Researcher: The target is a glycosyltransferase from Enterobacteriaceae.

Target sequence: MKVSIITVTYNSEKTLRDTLESIELQTYKDIEYIIIDGGSTDNTLKLINEVSTRVTKCLSESDNGIYDALNKGINLSTGDIIGFVHSDDLLARPDIIETIVSRFHETKADVVYGDLVLIINNNN

Starting nanobody sequence: QLQLVESGGGLVQAGGSMRLSCAASRNSNIIWMGWHRQAPGKQRELVAKISNYMPIYADSVKGRFTISRDNTKNTVYLQMNSLKVEDTAVYYCAANVLNEYENYWGQGTQVTVSS

Co-folded model of the target and the binder:
């Protein structure tokens, strides 16, 4: 089961390293990590280059606000499940994605709530 | 267009060592480089990836393989030690590039490990 995680960022040099590292540390393997940057002018892009090996798609261009950036991320996603981790937030444990995927299998839910909101992608 | 050129493949006996190289045609905007492999009848699988500093490895190669990156030469290396017959595959170089929707892939290099 592929999980698409979307991070939207703009001038987030103070918080983004922790966000990126929390994704890198996840035990779940089948992650499509999408980063949508709104044309940052600080060290945000440098941090992505320094830390992320999980990123599959990184787009950096000016945008028309957070809704525009979120839509870009959703449109690029190909996962069976879509989740969001903000550039000033993080996944607190290495097993969070793995645990949430297990809950989808056990409950057969379309949406799982907890430390992260994940939604079944039915645009296959 | 970014082009990736692999070198260093070939035949090696089990327990032996081999080093793969992959040169990229430019160095700007590459977020990570890495190696995948595909054995006959199997799906392509991750071997190792590296950002500027952070390597990650598939469990099957940890402790035996080392990935490194020389950003001045736009080149990624895979040092493969303690090779096993199960490591026999075509090894593909890959690169993830800022503002590109798809990864770039090399043509692949054959690694054959004989018993």
């Amino acid at each position: 089961m592929k999980v698409s995680i979307i991070t939207v960022t703009y001038n987030s040099e103070k918080t983004l390293r922790d966000t990126l590292e929390s994704i890198e540390l996840q035990t779940y393997k089948d992650i499509e990590y999408i980063i949508i940057d709104g044309g940052s002018t600080d060290n945000t892009l440098k941090l992505i280059n320094e830390v992320s090996t999980r990123v599959t798609k990184c787009l950096s261009e000016s945008d028309n606000g957070i809704y525009d950036a979120l839509n870009k991320g959703i449109n690029l996603s190909t996962g069976d499940i879509i989740g969001f981790v903000h550039s000033d937030d993080l996944l607190a444990r290495p097993d969070i994605i793995e645990t949430i995927v297990s809950r989808f299998h056990e409950t057969k839910a379309d949406v799982v709530y907890g430390d992260l909101v994940l939604i079944i992608n039915n645009n296959n | 267009q970014l082009q990736l050129v692999e070198s260093g493949g070939g035949l090696v006996q089990a327990g032996g060592s081999m080093r793969l190289s992959c040169a990229a045609s430019r160095n700007s905007n590459i977020i990570w480089m890495g190696w995948h492999r595909q054995a006959p009848g199997k799906q392509r699988e991750l071997v190792a990836k590296i950002s500027n500093y952070m390597p990650i490895y598939a469990d099957s190669v940890k402790g035996r393989f080392t990935i490194s990156r020389d950003n001045t030469k736009n080149t990624v290396y895979l040092q493969m030690n303690s090779l096993k017959v199960e490591d026999t595959a075509v090894y593909y170089c890959a690169a993830n590039v800022l503002n590109e929707y798809e990864n770039y892939w090399g043509q692949g290099t054959q690694v054959t490990v004989s018993s």

Modeller: Every structure here is computed, and every binding outcome is inferred from those predictions rather than measured.

Researcher: What does Y101L do in the binder's CDR3?

Modeller: It is expected to enhance affinity, and it becomes the baseline. Both tyrosine and leucine rest against L76 in a target helix. A smaller, wholly nonpolar side chain may fit that leucine more comfortably, though the shared contact does not settle the reason.

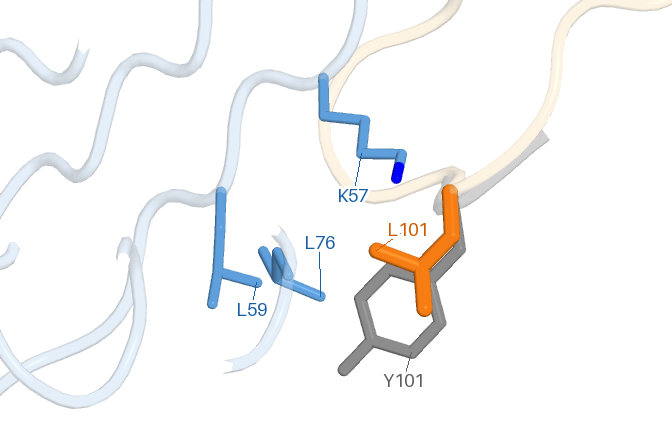
Y101L beside target K57, L59 and L76, with the old side chain gray, the new one orange and target residues blue. Only one of the repeated predictions is pictured each time, with dashes for its possible hydrogen bonds; only those that persist from model to model count as bonds in the text.

Researcher: And I56N, in CDR2?

Modeller: Predicted binding is improved, so the baseline now carries Y101L/I56N. Isoleucine only lies against T53 in a target loop, whereas asparagine keeps that contact and adds a hydrogen bond. Its amide probably suits this polar neighbour better. Nearby, binder M54 also comes into contact with target V51.

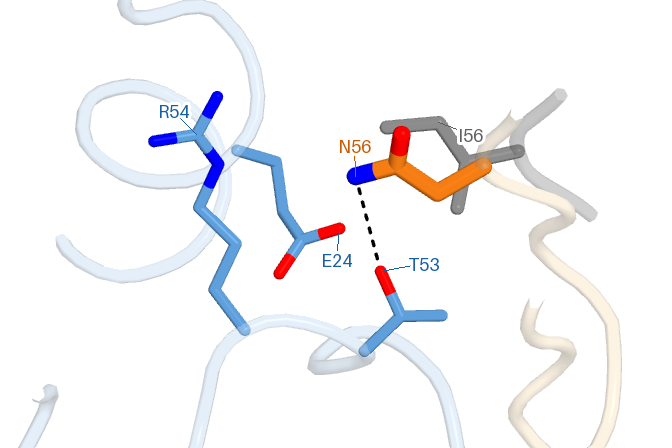
I56N with target E24, T53 and R54.

Researcher: How does I31T fare in CDR1?

Modeller: It is expected to reduce affinity. Binder I31 spans a hydrophobic patch formed by target I48, V55 and C58. Threonine reaches only V55, and binder M54 loses touch with target V51. The shorter, more polar side chain seems to cover the patch poorly, and I31 stays.

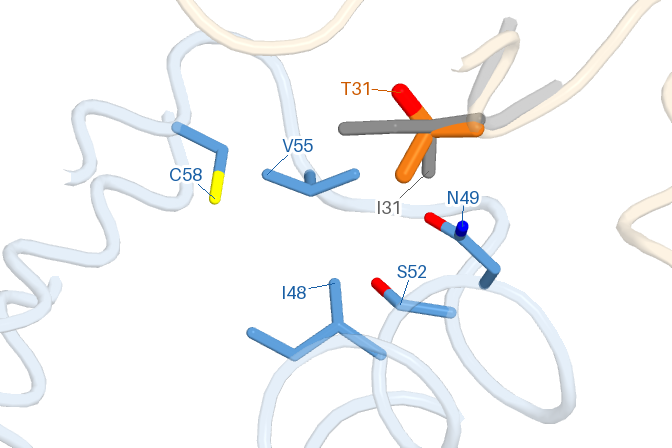
I31T near target I48, V55 and C58.

Researcher: What about I50L in CDR2?

Modeller: Predicted binding is greatly reduced, and the variant has no reliable placement on the target. Binder I50 only grazes target T53, so direct contacts do not explain this. Isoleucine branches closer to the backbone than leucine, and that shape may help support CDR2.

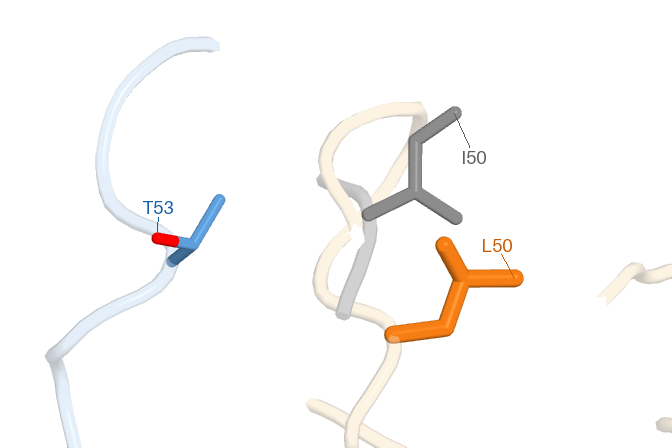
I50L next to target T53.

Researcher: What happens with N103V in CDR3?

Modeller: Expected affinity falls sharply. Asparagine makes only a glancing contact with target T56, and valine has no consistent partner on the target. So small a contact does not account for the loss; an effect on CDR3's conformation is possible.

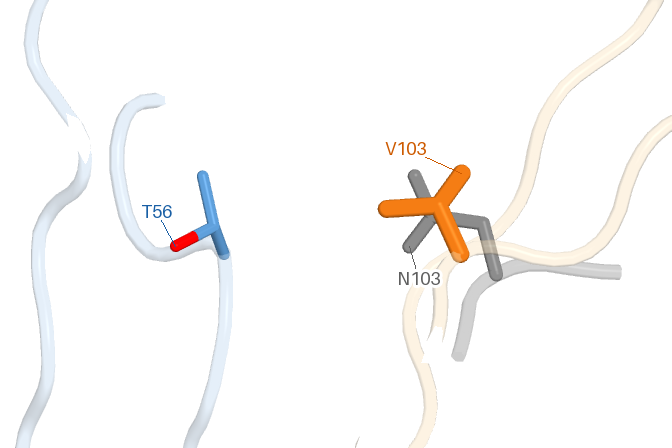
N103V beside target T56.

Researcher: How does S51Q in CDR2 compare with the baseline?

Modeller: It is expected to reduce affinity substantially. Binder S51 hydrogen-bonds to the backbone of target E50 and nestles against target V51, at the end of a helix. With glutamine, the arrangement of the complex is uncertain. Its amide can form hydrogen bonds, but the side chain may be too long for this spot.

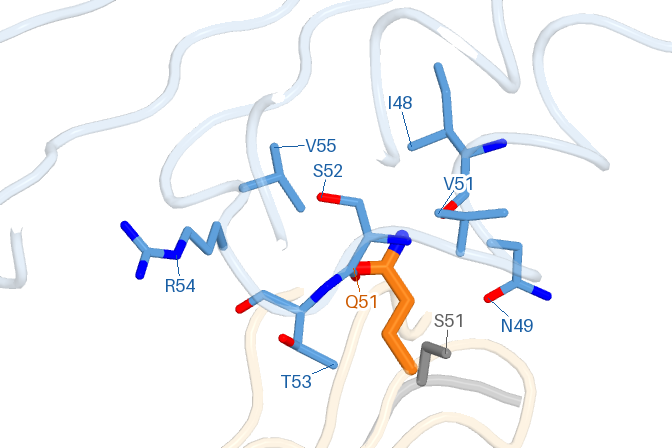
S51Q laid onto the earlier design's pose, near target N49, V51, S52 and T53.

Researcher: Back in CDR3, what does N103H do?

Modeller: Predicted binding is reduced. Histidine engages target T56 more than asparagine does, leaning on it and hydrogen-bonding to its backbone. However, binder N96 switches its hydrogen bond from the backbone of target T56 to that of V55, and binder M54 leaves target V51. The new bond may come at the cost of a better existing arrangement, and N103 remains.

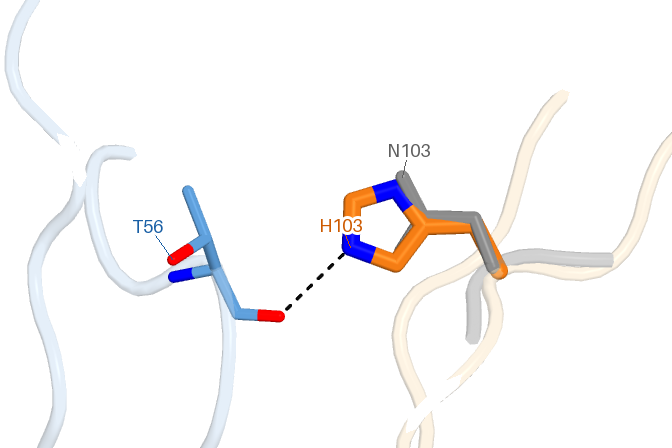
N103H with target T56.

Researcher: And S51Y in CDR2?

Modeller: A large drop in affinity is predicted. No dependable binding geometry emerges, so I cannot say what replaces serine's contacts with target E50 and V51. Tyrosine keeps a hydroxyl, but holds it beyond a bulky ring, probably too far out to make the same backbone bond.

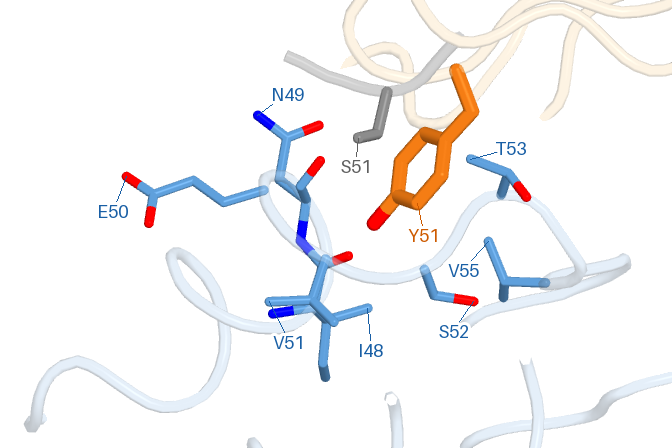
S51Y among target N49, E50, V51 and S52.

Researcher: What about S51I?

Modeller: This edit is expected to reduce affinity greatly, and it leaves the binder's placement unresolved. Isoleucine could in principle suit the nonpolar target V51, but it adds branched bulk and has no hydroxyl to offer the backbone of target E50.

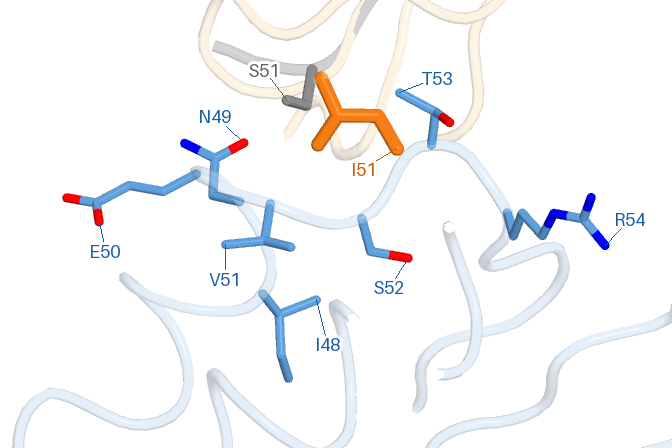
S51I laid onto the earlier design's pose, with target E50, V51 and S52.

Researcher: How does I31N/N96V fare, changing CDR1 and CDR3 together?

Modeller: Predicted binding is much reduced, with no trustworthy model of the complex. I31N puts a polar amide where the baseline covers target I48, V55 and C58. N96V removes the amide that bonds to the backbone of target T56. Either mismatch could matter, and this variant cannot separate them.

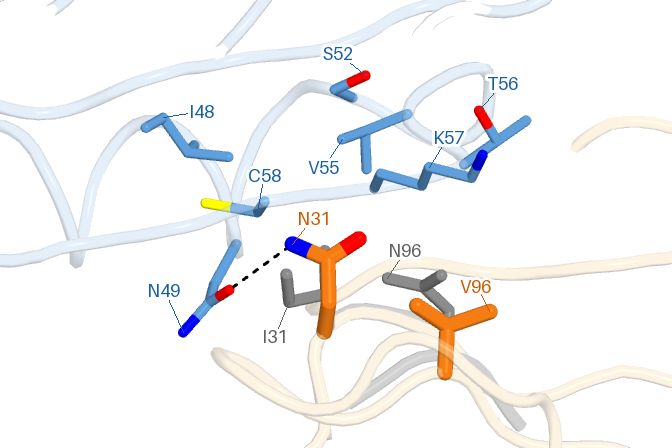
I31N/N96V with target I48, V55, T56 and C58.

Researcher: What does N96H do by itself?

Modeller: It lowers expected affinity. Histidine lies against target T56 and K57 but lacks asparagine's bond to the T56 backbone. Although binder L98 gains contact with target S60, binder I31 loses target V55, binder M54 loses target V51, and binder W32 loses its bond to the target T53 backbone. Accommodating the ring seems to disturb the wider interface.

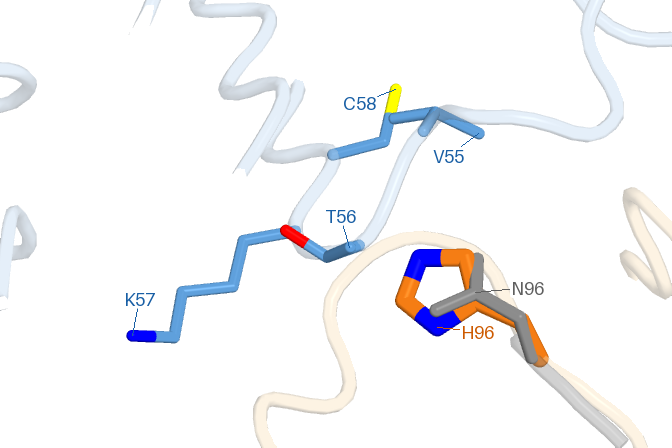
N96H beside target V55, T56, K57 and C58.

Researcher: And Y53H in CDR2?

Modeller: Predicted binding is essentially unchanged, and the baseline keeps tyrosine. Either ring rests against target E50, which suggests that this contact does not depend on tyrosine's hydroxyl or its greater size.

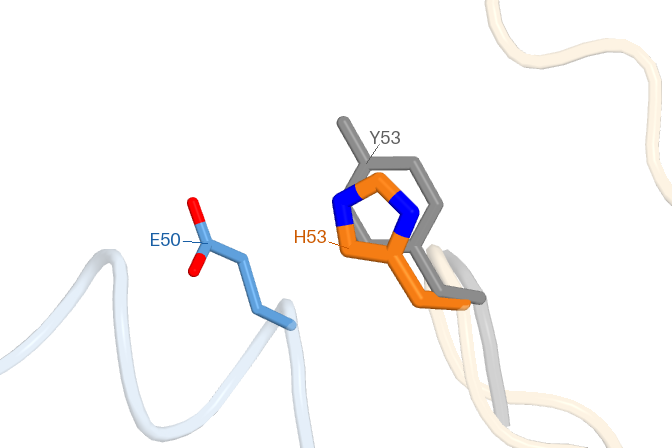
Y53H next to target E50.

Researcher: What is the outcome for S51V?

Modeller: Affinity is expected to fall steeply. The variant cannot be placed on the target with confidence. Valine is smaller than isoleucine, but it is still bulkier than serine, and its side chain cannot hydrogen-bond to the backbone of target E50.

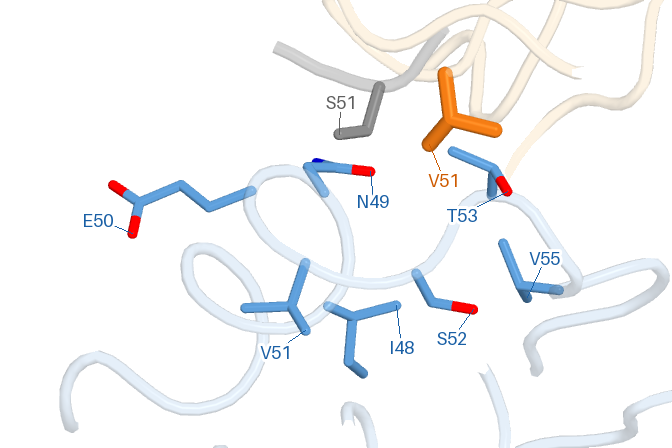
S51V near target N49, E50, V51 and S52.

Researcher: What about W32Q/S51R, across CDR1 and CDR2?

Modeller: Predicted binding is severely reduced, and the bound orientation is uncertain. In the baseline, binder W32 lies against target T53 and hydrogen-bonds to the backbone of target T53 and V55. Glutamine gives up that broad, rigid ring, while arginine puts a long, charged chain in serine's place. Other edits at binder position 51 do comparable harm alone, so the cost of W32Q is unknown.

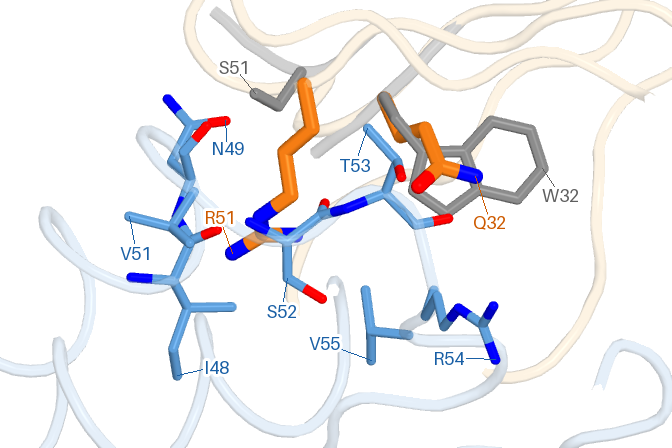
W32Q/S51R laid onto the earlier design's pose, with target V51, S52, T53 and V55.

Researcher: How does S51T compare?

Modeller: It too is expected to reduce affinity greatly. Threonine bonds to the backbone of target N49 and S52, replacing serine's contacts with target E50 and V51. Binder W32 loses its bond and packing with target T53, and binder K49 also stops packing there. They gain backbone bonds to target T56 and V55 respectively, while binder M54 meets target T53. Even an extra methyl group appears to shift the interface. Every replacement for serine here is larger, which points to a tight space.

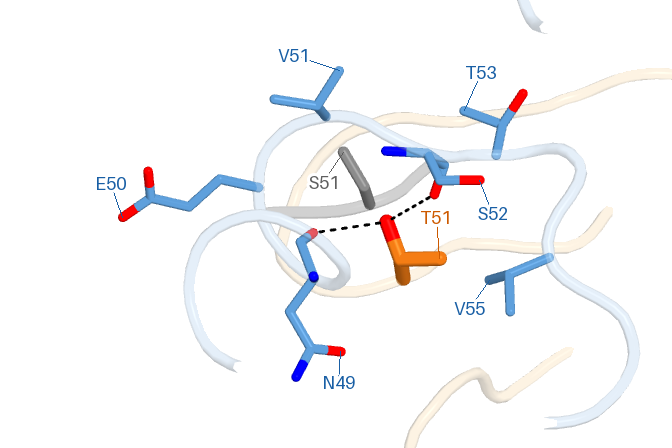
S51T among target N49, E50, V51, S52 and T53.

Researcher: What happens with N52S/N56I, both in CDR2?

Modeller: The pair reduces predicted binding. Serine at binder position 52 preserves the packing and backbone-to-backbone bond with target N49, a kind of bond that needs no particular side chain. Returning to isoleucine at 56 removes the hydrogen bond to target T53, and binder M54 parts from target V51. That mirrors I56N, making position 56 the likelier cause, though N52S is not assessed alone.

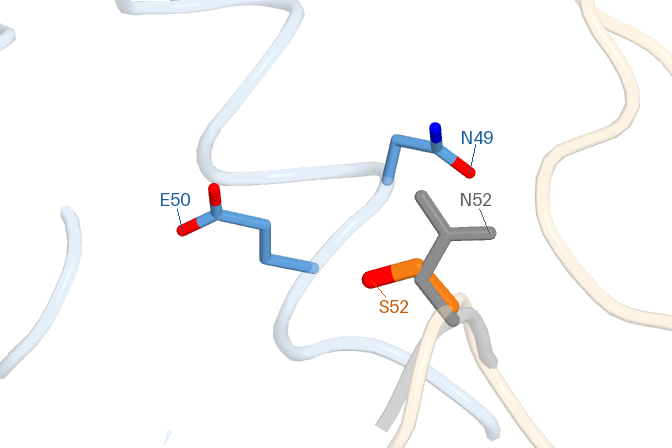
N52S beside target N49 and E50.

Researcher: And Y53V/M54R in the same loop?

Modeller: Together they are expected to enhance affinity, and both join the baseline. Valine only brushes target E50, where tyrosine lies against it. Arginine at binder position 54 keeps methionine's contact with target V51 and adds a salt bridge to E21 in a target helix. Its hydrocarbon stem and positive tip plausibly suit these nonpolar and acidic neighbours, but neither edit's contribution is isolated.

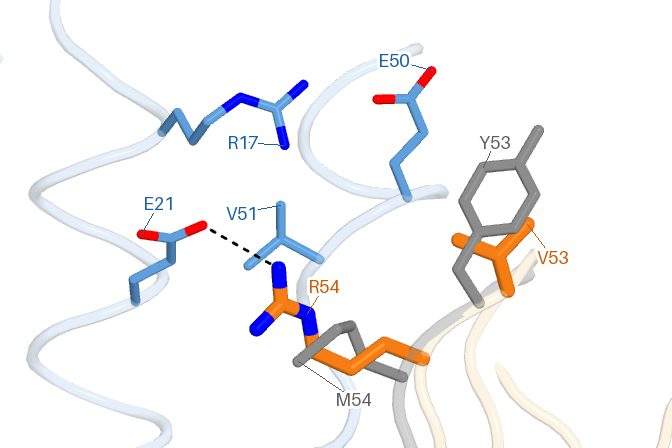
Y53V/M54R with target R17, E21, E50 and V51.

Researcher: What does N56L/L101I do, in CDR2 and CDR3?

Modeller: Predicted binding is reduced relative to the new baseline, so neither edit is kept. Leucine at 56 touches target T53 without asparagine's hydrogen bond. Isoleucine at 101 retains target L76 and also reaches target K57. The lost bond may outweigh the added packing, consistent with the other variants at 56, although L101I could also contribute to the decline.

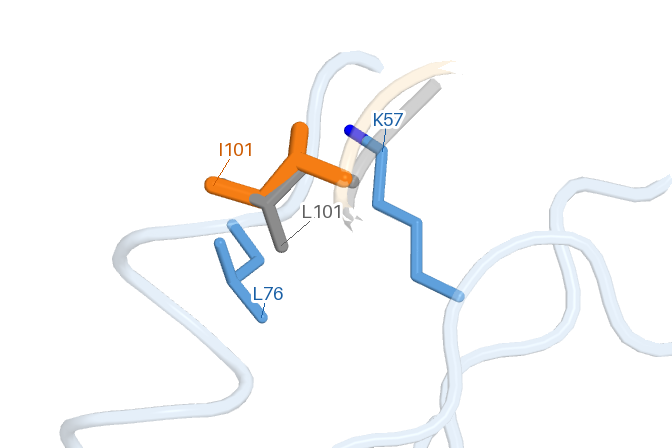
L101I near target K57 and L76.

Researcher: Which design comes out best overall?

Modeller: The one carrying Y53V/M54R/I56N/Y101L. Its predicted binding is greatly improved over the start, and its interface is modelled with confidence.

Final sequence: QLQLVESGGGLVQAGGSMRLSCAASRNSNIIWMGWHRQAPGKQRELVAKISNVRPNYADSVKGRFTISRDNTKNTVYLQMNSLKVEDTAVYYCAANVLNELENYWGQGTQVTVSS

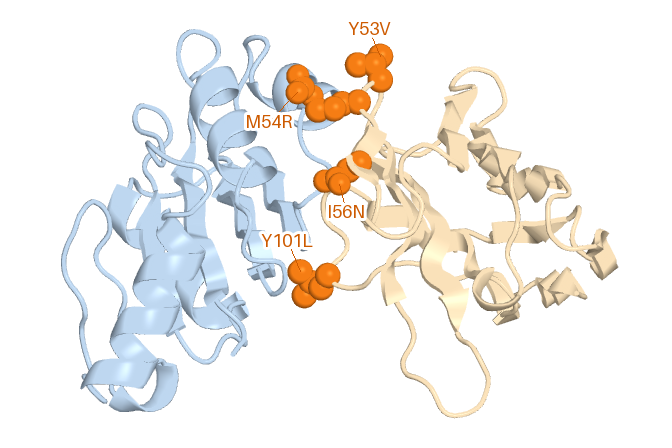
The whole final complex, with the target pale blue, the binder pale orange and side chains that differ from the start as orange spheres.

Researcher: What does this target want from a binder?

Modeller: The predictions favor hydrogen bonds along the target's backbone from N49 to S60, flanked by nonpolar packing. Binder W32, K49, S51 and N96 supply such bonds through their side chains, while binder N52 and N99 pair backbone to backbone with target N49 and C58. For packing, they favor aliphatic side chains: binder I31 against target I48, V55 and C58, and binder L101 against target L76, with binder L98 also covering target C58.

In CDR2, they favor a small serine at 51, an asparagine at 56 that bonds to target T53, and arginine at 54 reaching target E21, paired with valine at the more tolerant position 53.

They argue against enlarging binder S51, making I31 polar, putting histidine in place of N96, or making N56 hydrophobic. They also favor keeping binder I50 and N103, which hardly meet the target yet lose predicted affinity with each replacement considered.